Mutations in an antibody Fv modelled against a Nif11 domain/cupin domain protein

The target is a Nif11 domain/cupin domain protein from Sedimentisphaera, possibly a single domain of it.

Target sequence (residues cited without a prefix): MQPENIFENLPEDFPEGEQFDQLCSKAGVTIERIISQGHKTAEGKWLCSEKNEWVFVLKGEGVLEFQHAGQVRLKRGDYCFIPAGSRHRVADTSHEEKTIWLAIHF

Starting Fv (H: heavy chain, L: light chain, each numbered sequentially): VH: QVQLVQSGAEVKKPGSSVKVSCKASGGTFVTSVFSWVRQAPGQGLEWMGGISVAQDRTNYAQKFQGRVTITADESTSTAYMELSSLRSEDTAVYYCARRLYHSSQFDDIWGQGTMVTVSS VL: DIQMTQSPSTLSASVGDRVTITCRASRDIRNNLAWYQQKPGKAPKLLIYLATYLESGVPSRFSGSGSGTEFTLTISSLQPDDFATYYCQQRYYNHRSTFGGGTKVEIK

Computed backbone of the complex, before any changes:
Amino acid sequence: MQPENIFENLPEDFPEGEQFDQLCSKAGVTIERIISQGHKTAEGKWLCSEKNEWVFVLKGEGVLEFQHAGQVRLKRGDYCFIPAGSRHRVADTSHEEKTIWLAIHF
Amino acid sequence: QVQLVQSGAEVKKPGSSVKVSCKASGGTFVTSVFSWVRQAPGQGLEWMGGISVAQDRTNYAQKFQGRVTITADESTSTAYMELSSLRSEDTAVYYCARRLYHSSQFDDIWGQGTMVTVSS
Amino acid sequence: DIQMTQSPSTLSASVGDRVTITCRASRDIRNNLAWYQQKPGKAPKLLIYLATYLESGVPSRFSGSGSGTEFTLTISSLQPDDFATYYCQQRYYNHRSTFGGGTKVEIK
Repeated sequence: MQPENIFENLPEDFPEGEQFDQLCSKAGVTIERIISQGHKTAEGKWLCSEKNEWVFVLKGEGVLEFQHAGQVRLKRGDYCFIPAGSRHRVADTSHEEKTIWLAIHF
Repeated sequence: QVQLVQSGAEVKKPGSSVKVSCKASGGTFVTSVFSWVRQAPGQGLEWMGGISVAQDRTNYAQKFQGRVTITADESTSTAYMELSSLRSEDTAVYYCARRLYHSSQFDDIWGQGTMVTVSS
Repeated sequence: DIQMTQSPSTLSASVGDRVTITCRASRDIRNNLAWYQQKPGKAPKLLIYLATYLESGVPSRFSGSGSGTEFTLTISSLQPDDFATYYCQQRYYNHRSTFGGGTKVEIK
């Protein structure tokens, strides 16, 4: 087993927007690293998944918005549960530093 | 089941433009990243560019920068690729493909292809 | 852009043979590589993603290996249905994506 560091090998720029790196996919569970810097879901668009999601902020910060339920700010060490079918968006991410998210889909 | 259905074959003159559509059914359109890939007769696959619908961001291969425009319309669940200033070497089958940003990071669903023939 | 060099360009093999196809990246792409199968007149089909993960519904005789700059697709026991052209593709860290030149697998 070779350890990897979730804070290493980060992109220099973001031509396609946020970067999503799959870390593991097994038994219906997907674990991914998400890297943002000032990115957000385009205005008026909502994300929705058939899977539940635990999302953690390991570095930086971000703001999630839930349709009809307001916004939640996540700083380093914070996490949030996003139920399957919940309409949500990334309202903002730090412009000053890279934000490292850990997402677990199940 | 997610399906991608592309517009029909086109015959174009040099110097004109073509706009190919890719209608997605099933699944979630907003979480899709669409790619456009072409294949000239007897040749390999060539990535042209893609769009993240959620972030409304595009990325184009250097070769096509300035000639290609990729867009997406959530209201019709349709992605588009427009290629301008057509030349005979643009004769190819044009594929749209899709990935989810939360799954494999690679294109798991492909359209049937659209033949574009450029001839004078 | 990252160049992908795929070899061989054509390969002849018999049913039951172990087939190996190689793809080399012009720079370190870690595991950011996929393998596709394409049959004449059809769209490509994803086989392997992130260098080693088998896509759902793909037979277990297909496997991927490698990281960094050298990658291999292996078919452990070639079947008649595996007669196709195979492509590698990289998508390293928001770089512009590129495909390898393809490997046509022909049955002897």

All structures and effects on binding are computed rather than measured, and may be mistaken.

The first mutant combines H:Y101→G and H:S104→I in CDR-H3, where the tyrosine packs on F20 and L47 and the serine grazes Q22. The pair is expected to reduce affinity. H:I104 makes a backbone hydrogen bond to Q22, but H:G101 only brushes F20 and E32. Removing the ring probably leaves a hydrophobic patch uncovered.

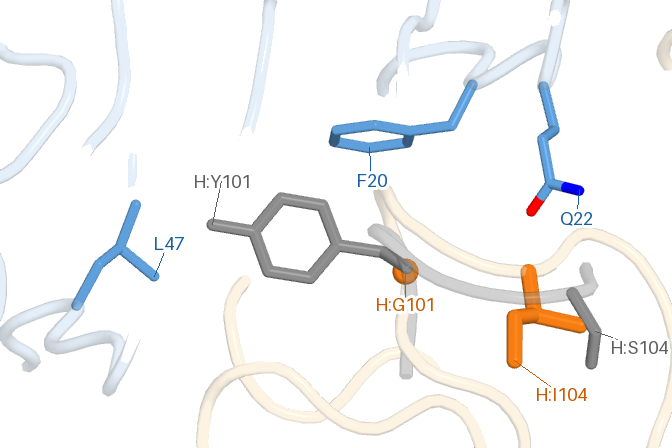
H:Y101→G and H:S104→I near F20, Q22 and L47, with old side chains in gray, new ones in orange and target residues in blue. The close-ups each come from a single predicted structure, whose polar contacts are dashed; a bond that most other predictions lack is treated as absent in the text.

The next mutant carries H:S103→R (CDR-H3), L:Y49→D (framework), L:L50→K (CDR-L2) and L:N94→D (CDR-L3). The first three positions meet Q22, L:L50 most closely, while L:N94 lies against P15 and hydrogen-bonds to Q19. Affinity is expected to fall, and the starting design remains the incumbent. No reliable pose emerges, although L:D94 would plausibly be repelled by the acidic loop around P15.

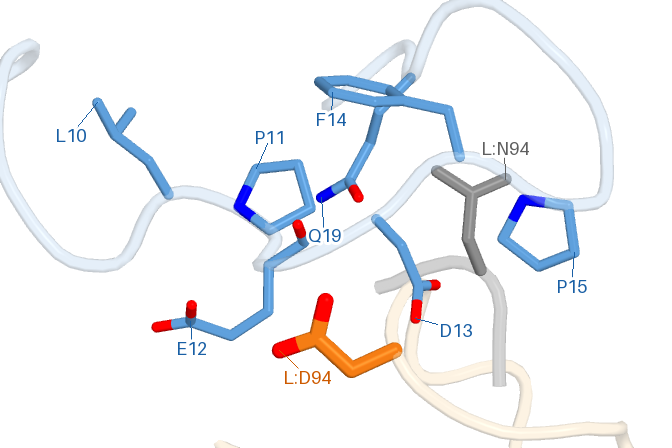
L:N94→D overlaid on the incumbent's pose, beside target residues L10 to P15 and Q19.

H:T28→W (CDR-H1) and L:Y49→S replace residues that lightly touch C48 and Q22, respectively. Predicted affinity is essentially unchanged, so neither is kept. The tryptophan spreads over C48, S49 and E50 and hydrogen-bonds to E50, and H:H102 gains a backbone bond to H105. Added contact evidently need not improve a design.

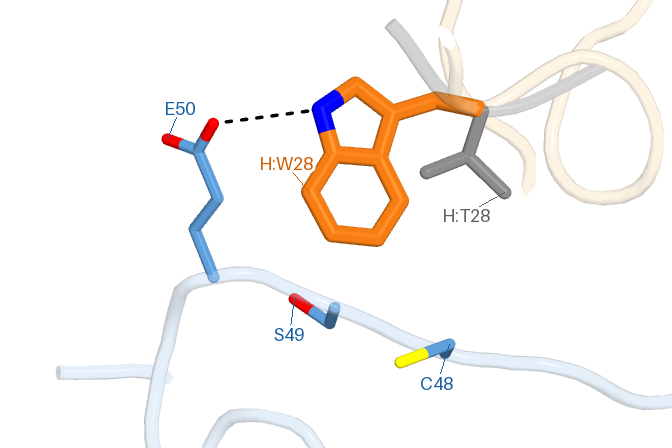
H:T28→W beside C48, S49 and E50.

H:Q55→A and H:N59→Y alter CDR-H2 residues that hydrogen-bond to E18 and E16, respectively. They come with H:Q105→F (CDR-H3), at a residue skimming Q22, and L:L50→E, at one packed against it. This mutant is expected to reduce affinity sharply. Its placement is uncertain, but losing hydrogen-bond donors while adding negative charge may suit this acidic surface poorly.

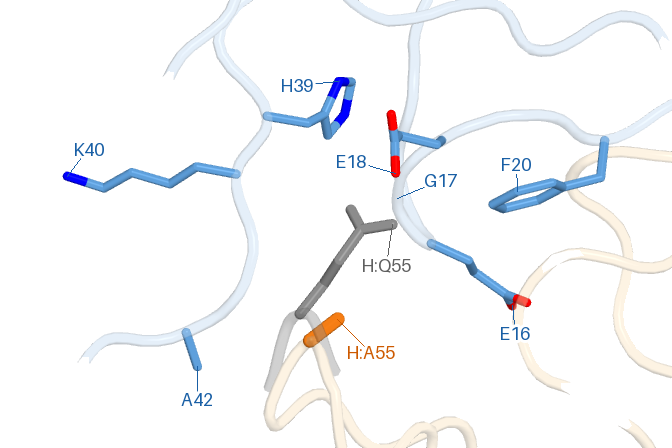
H:Q55→A near E16, G17, E18 and A42.

L:N32→K changes a CDR-L1 residue with no stable target contact. It is expected to enhance affinity, and the mutant becomes the incumbent. The lysine forms a salt bridge with D21 and a hydrogen bond to the F20 backbone, and L:N94 also engages F20, although H:Q55 and H:R57 lose some contacts. The longer, positive side chain probably reaches a carboxylate that asparagine could not.

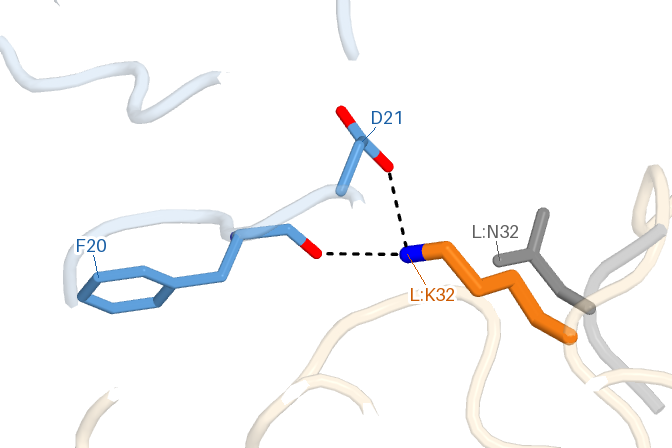
L:N32→K beside F20 and D21.

Another mutant joins H:V30→A (CDR-H1) and H:R57→F (CDR-H2) to L:H95→F and L:R96→L (CDR-L3). H:V30 grazes K45 to L47, H:R57 rests on E16, L:H95 covers P15 to G17, and L:R96 has no lasting partner. A large reduction in affinity is expected. Both phenylalanines pack on E16, and L:N94 lets go of F20. Replacing two arginines with nonpolar residues likely leaves this glutamate poorly compensated.

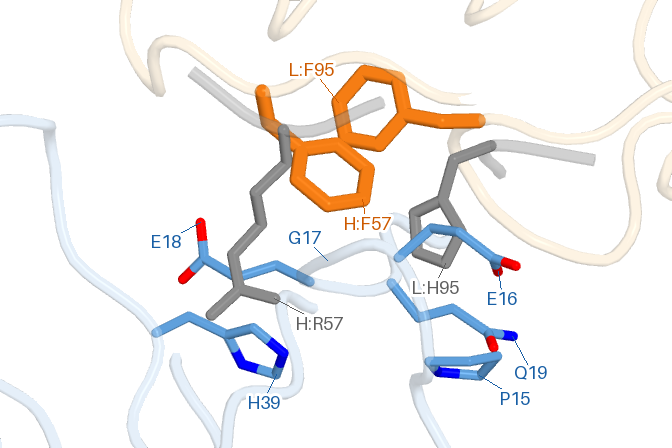
L:H95→F and H:R57→F around P15, E16 and G17.

H:A54→E and H:Q55→N (CDR-H2) are tested with H:H102→F (CDR-H3) and L:Y92→R (CDR-L3). H:A54 pairs backbone to backbone with A42, H:H102 packs on F20 and hydrogen-bonds to E32, and the other two touch the target only lightly. Together they are expected to reduce affinity greatly. The complex cannot be modelled with confidence, though phenylalanine clearly lacks a side-chain donor for E32.

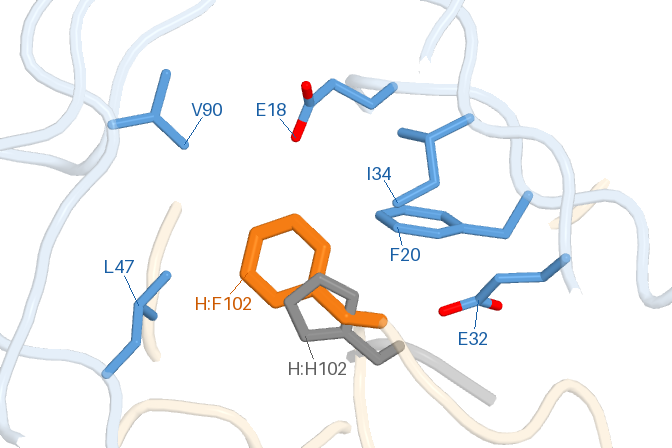
H:H102→F among E18, F20, E32 and I34.

H:S103→I is tried alone, at a CDR-H3 position without a steady contact. Affinity is expected to stay about the same, and the incumbent stands. The isoleucine packs on H105, but this nonpolar contact apparently adds little by itself.

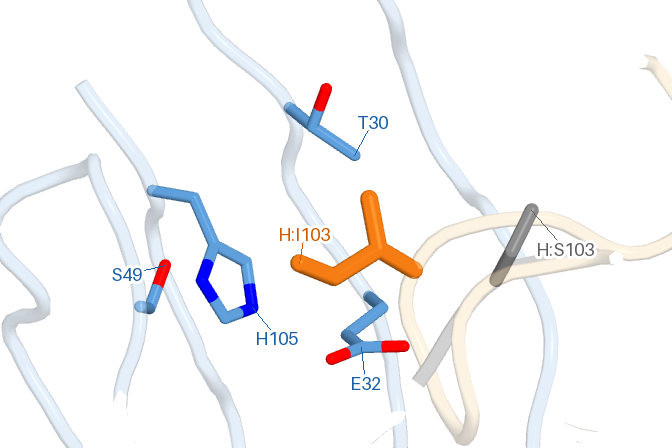
H:S103→I near T30, E32 and H105.

H:A54→G, H:R57→L, L:Y93→S and L:H95→P alter CDR-H2 and CDR-L3. H:A54 bonds to the A42 backbone, H:R57 and L:H95 meet E16, and L:Y93 packs on P11 and P15 while hydrogen-bonding to E12. Much lower affinity is predicted. No dependable pose is obtained; stripping rings and positive charge from around the P15 loop is one possible cause.

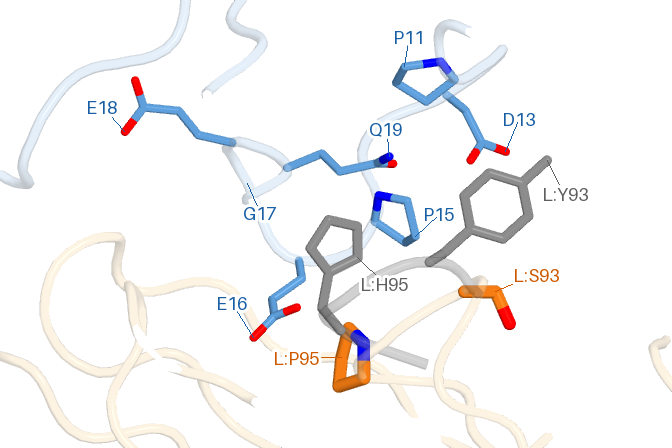
L:H95→P and L:Y93→S near P11, P15, E16 and G17.

H:S103→I returns alongside H:T31→S (CDR-H1), H:H102→R and L:H95→L. H:S103 is unengaged, H:T31 brushes L47 and C48, H:H102 contacts F20 and E32, and L:H95 lies along P15 to G17. The combination is expected to enhance affinity, and all four are carried forward. H:R102 stays on F20 and forms salt bridges with E32 and E53, H:S31 bonds to the C48 backbone, and L:L95 bonds to E16 through its own backbone. H:I103 meets Q22, T30, K51 and H105, while the H:A54 bond to A42 lapses. Arginine plausibly suits a hydrophobic site ringed by acids, but its share is not isolated.

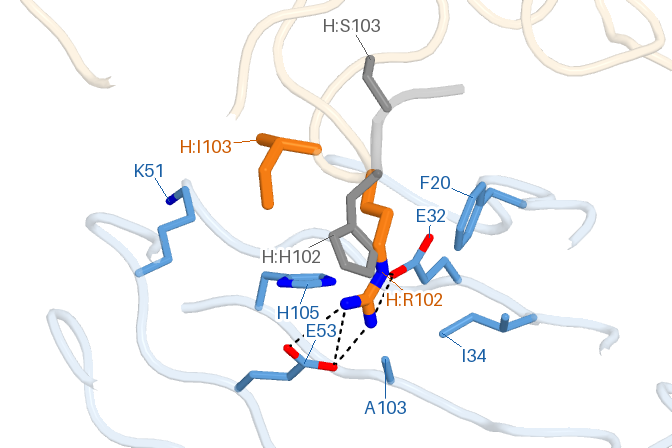
H:H102→R and H:S103→I among F20, E32, K51, E53 and H105.

H:R57→T, L:K32→R and L:Y93→Q replace residues that contact E16 and G17, D21, and P15, respectively. They are expected to reduce affinity substantially. L:R32 preserves the D21 salt bridge, whereas H:T57 and L:Q93 scarcely reach the loop. The lost positive charge and the lost ring against proline are therefore the likelier causes.

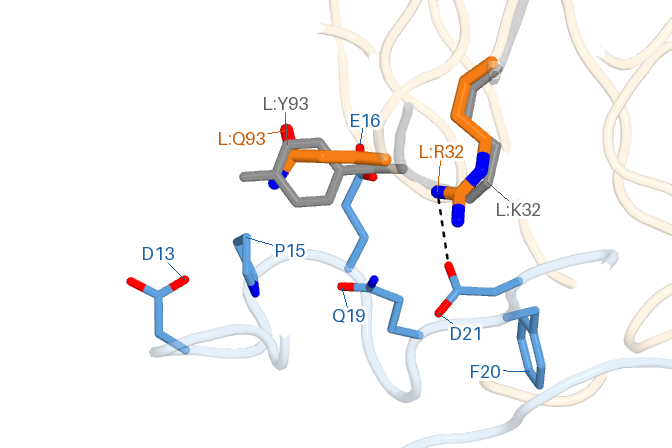
L:K32→R and L:Y93→Q near P15, E16, F20 and D21.

H:V53→P, H:Q55→M and H:R57→K all lie in CDR-H2. The valine grazes K45, the glutamine skims E16 to E18, F20 and A42, and the arginine packs on E16 and G17, bonding to the E16 backbone. Enhanced affinity is expected, making this the new incumbent. H:M55 packs on K40, H:V30 settles on K45 and the A42 backbone bond returns, although H:K57 only brushes P15. Proline may steady the loop while lysine conserves its charge, but the contacts give no clear explanation.

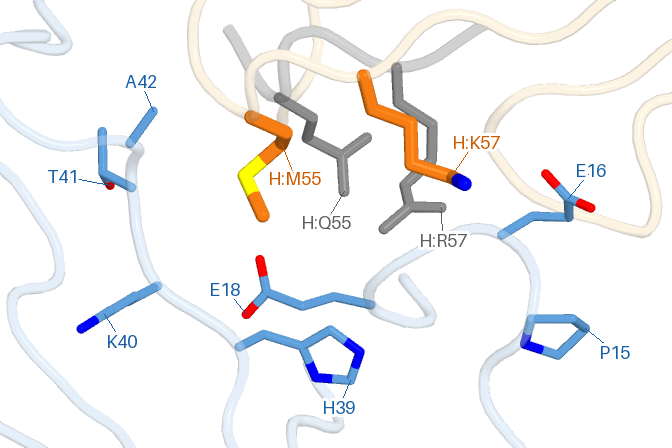
H:Q55→M and H:R57→K near P15, E16, K40 and A42.

The following mutant carries H:D56→N (CDR-H2), H:R102→N, L:Y53→L (CDR-L2) and L:R96→K. H:D56 grazes A42, L:Y53 packs on S25, H:R102 pairs with E32 and E53, and L:R96 pairs with E16. Affinity is expected to drop steeply. H:N102 and L:K96 still touch F20 and E16, respectively, but without salt bridges, and L:L53 leaves S25. The loss of ion pairs probably contributes.

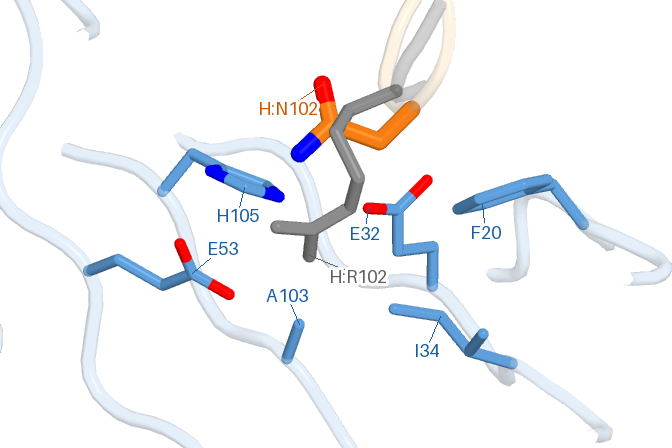
H:R102→N near F20, E32 and E53.

H:N59→R and H:R102→K replace a hydrogen-bond partner of E16 and the arginine that spans F20, E32 and E53. Little change in affinity is expected, and neither mutation is retained. H:R59 forms a salt bridge with E16, while H:K102 keeps F20 and E53 but releases E32. The gain and loss may cancel, or both substitutions may simply be tolerated.

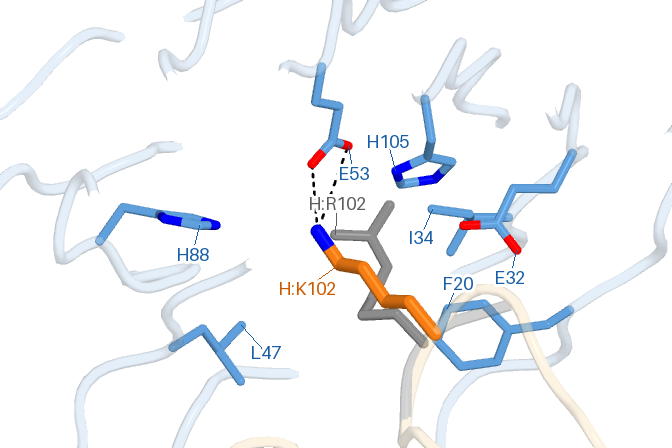
H:R102→K near F20, E32 and E53.

H:V30→I, H:S31→Y, H:R102→L and H:S104→A span CDR-H1 and CDR-H3. The valine packs on K45, the serines bond to the backbones of C48 and F20, and the arginine holds F20, E32 and E53. The set is expected to reduce affinity severely. It yields no trustworthy pose, perhaps because leucine cannot pair with acids and tyrosine is too bulky beside C48.

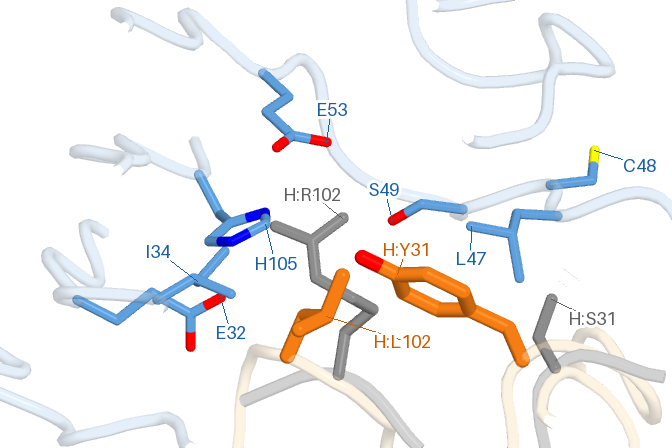
H:R102→L and H:S31→Y near E32, L47, C48 and E53.

H:T28→S and L:N94→L change residues packed on C48 and F20, while H:V33→I (CDR-H1) and L:S97→A (CDR-L3) change residues with no regular contact. This mutant is expected to enhance affinity and replaces the incumbent. L:L94 remains on F20, H:S28 loosens on C48, and H:V30 gains W46. Leucine may match the aromatic ring better than asparagine does, though the two noncontacting mutations could also help by shaping their loops.

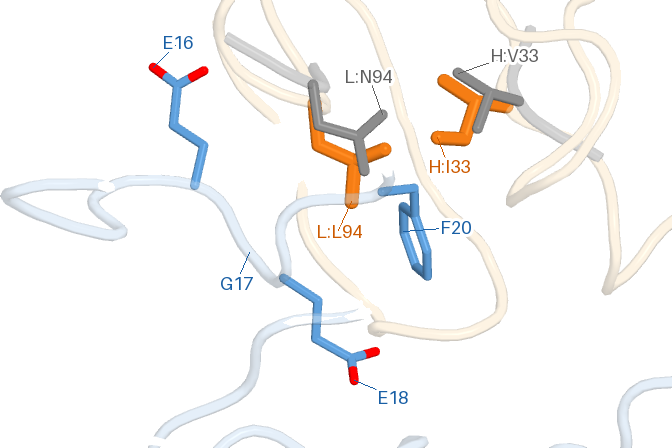
L:N94→L and H:V33→I, with E16, G17, E18 and F20.

H:Q105→S removes a side chain that packs on F20 and bonds to its backbone, and L:T52→N alters a CDR-L2 residue without a steady partner. Affinity is expected to rise, and both are kept. Neither new residue holds a contact, but H:Y101 and H:R102 now pack on L47, and H:R102 trades E32 and E53 for E18. The smaller serine may let CDR-H3 reseat itself.

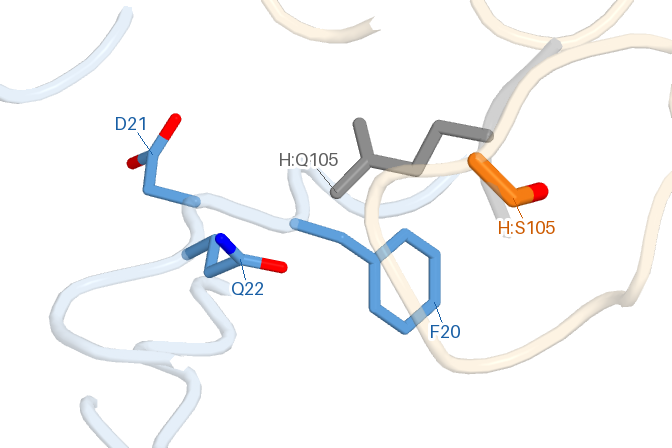
H:Q105→S near F20, D21 and Q22.

H:Y101→F, L:Y93→W and L:L95→P affect the tyrosine on F20 and L47, the tyrosine on P15 and E16, and the leucine whose backbone bonds to E16. A marked reduction in affinity is expected. The pose shifts: H:F101 keeps its packing, but L:W93 disengages and L:P95 rests on P15 without the E16 bond. Proline has no backbone NH to donate, so the CDR-L3 changes are the more plausible cause.

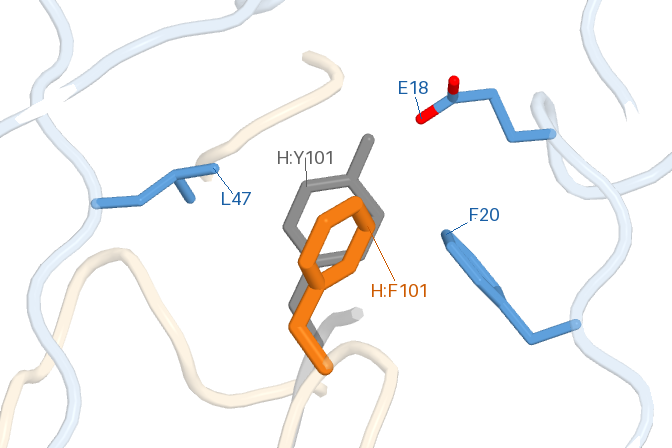
H:Y101→F beside E18, F20 and L47.

The best design overall is the incumbent formed by adding H:Q105→S and L:T52→N. It has a confidently modelled interface and is expected to have much higher affinity than the starting Fv.

Final sequence: VH: QVQLVQSGAEVKKPGSSVKVSCKASGGSFVSSIFSWVRQAPGQGLEWMGGISPAMDKTNYAQKFQGRVTITADESTSTAYMELSSLRSEDTAVYYCARRLYRISSFDDIWGQGTMVTVSS VL: DIQMTQSPSTLSASVGDRVTITCRASRDIRNKLAWYQQKPGKAPKLLIYLANYLESGVPSRFSGSGSGTEFTLTISSLQPDDFATYYCQQRYYLLRATFGGGTKVEIK

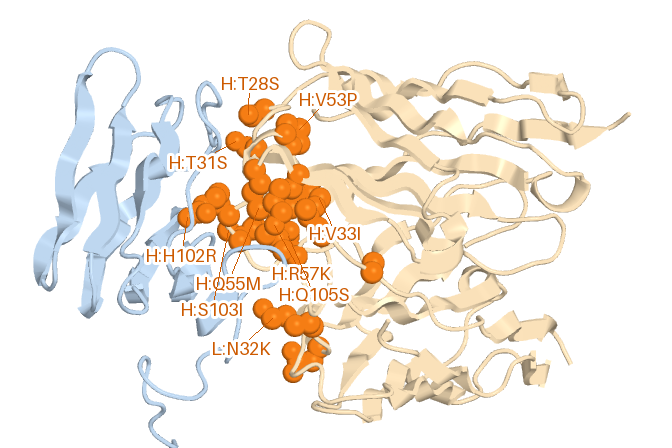
The whole final complex, with the target in pale blue, the Fv in pale orange and side chains that differ from the start as orange spheres.

Against this target, the predictions favor positive charge facing the acids and nonpolar packing around F20. Lysine at L:32, which pairs with D21, is the only gain traced to a single mutation. E16 is served by L:R96, a donor at H:59 and the backbone of L:L95, with L:Y93 lying on P15. F20 and L47 suit an aromatic ring at H:101 and a long basic residue at H:102, whose acidic partner can vary. L:L94 and H:S104 complete the contacts around F20, and serine appears preferable to glutamine at H:105. At the edges, H:V30 packs on K45 and W46, H:S31 and H:A54 bond to the target backbone, framework H:E74 pairs with K45, and L:L50 packs on Q22.

The predictions disfavor mutants that put uncharged residues at H:57 or in place of H:R102, remove the H:101 ring, replace L:Y93 or L:R96, place proline at L:95, or add acids at the interface. These warnings come from combined mutations, so each is provisional. Extra bulk at H:28, or at H:103 alone, brings contacts without an expected gain in affinity.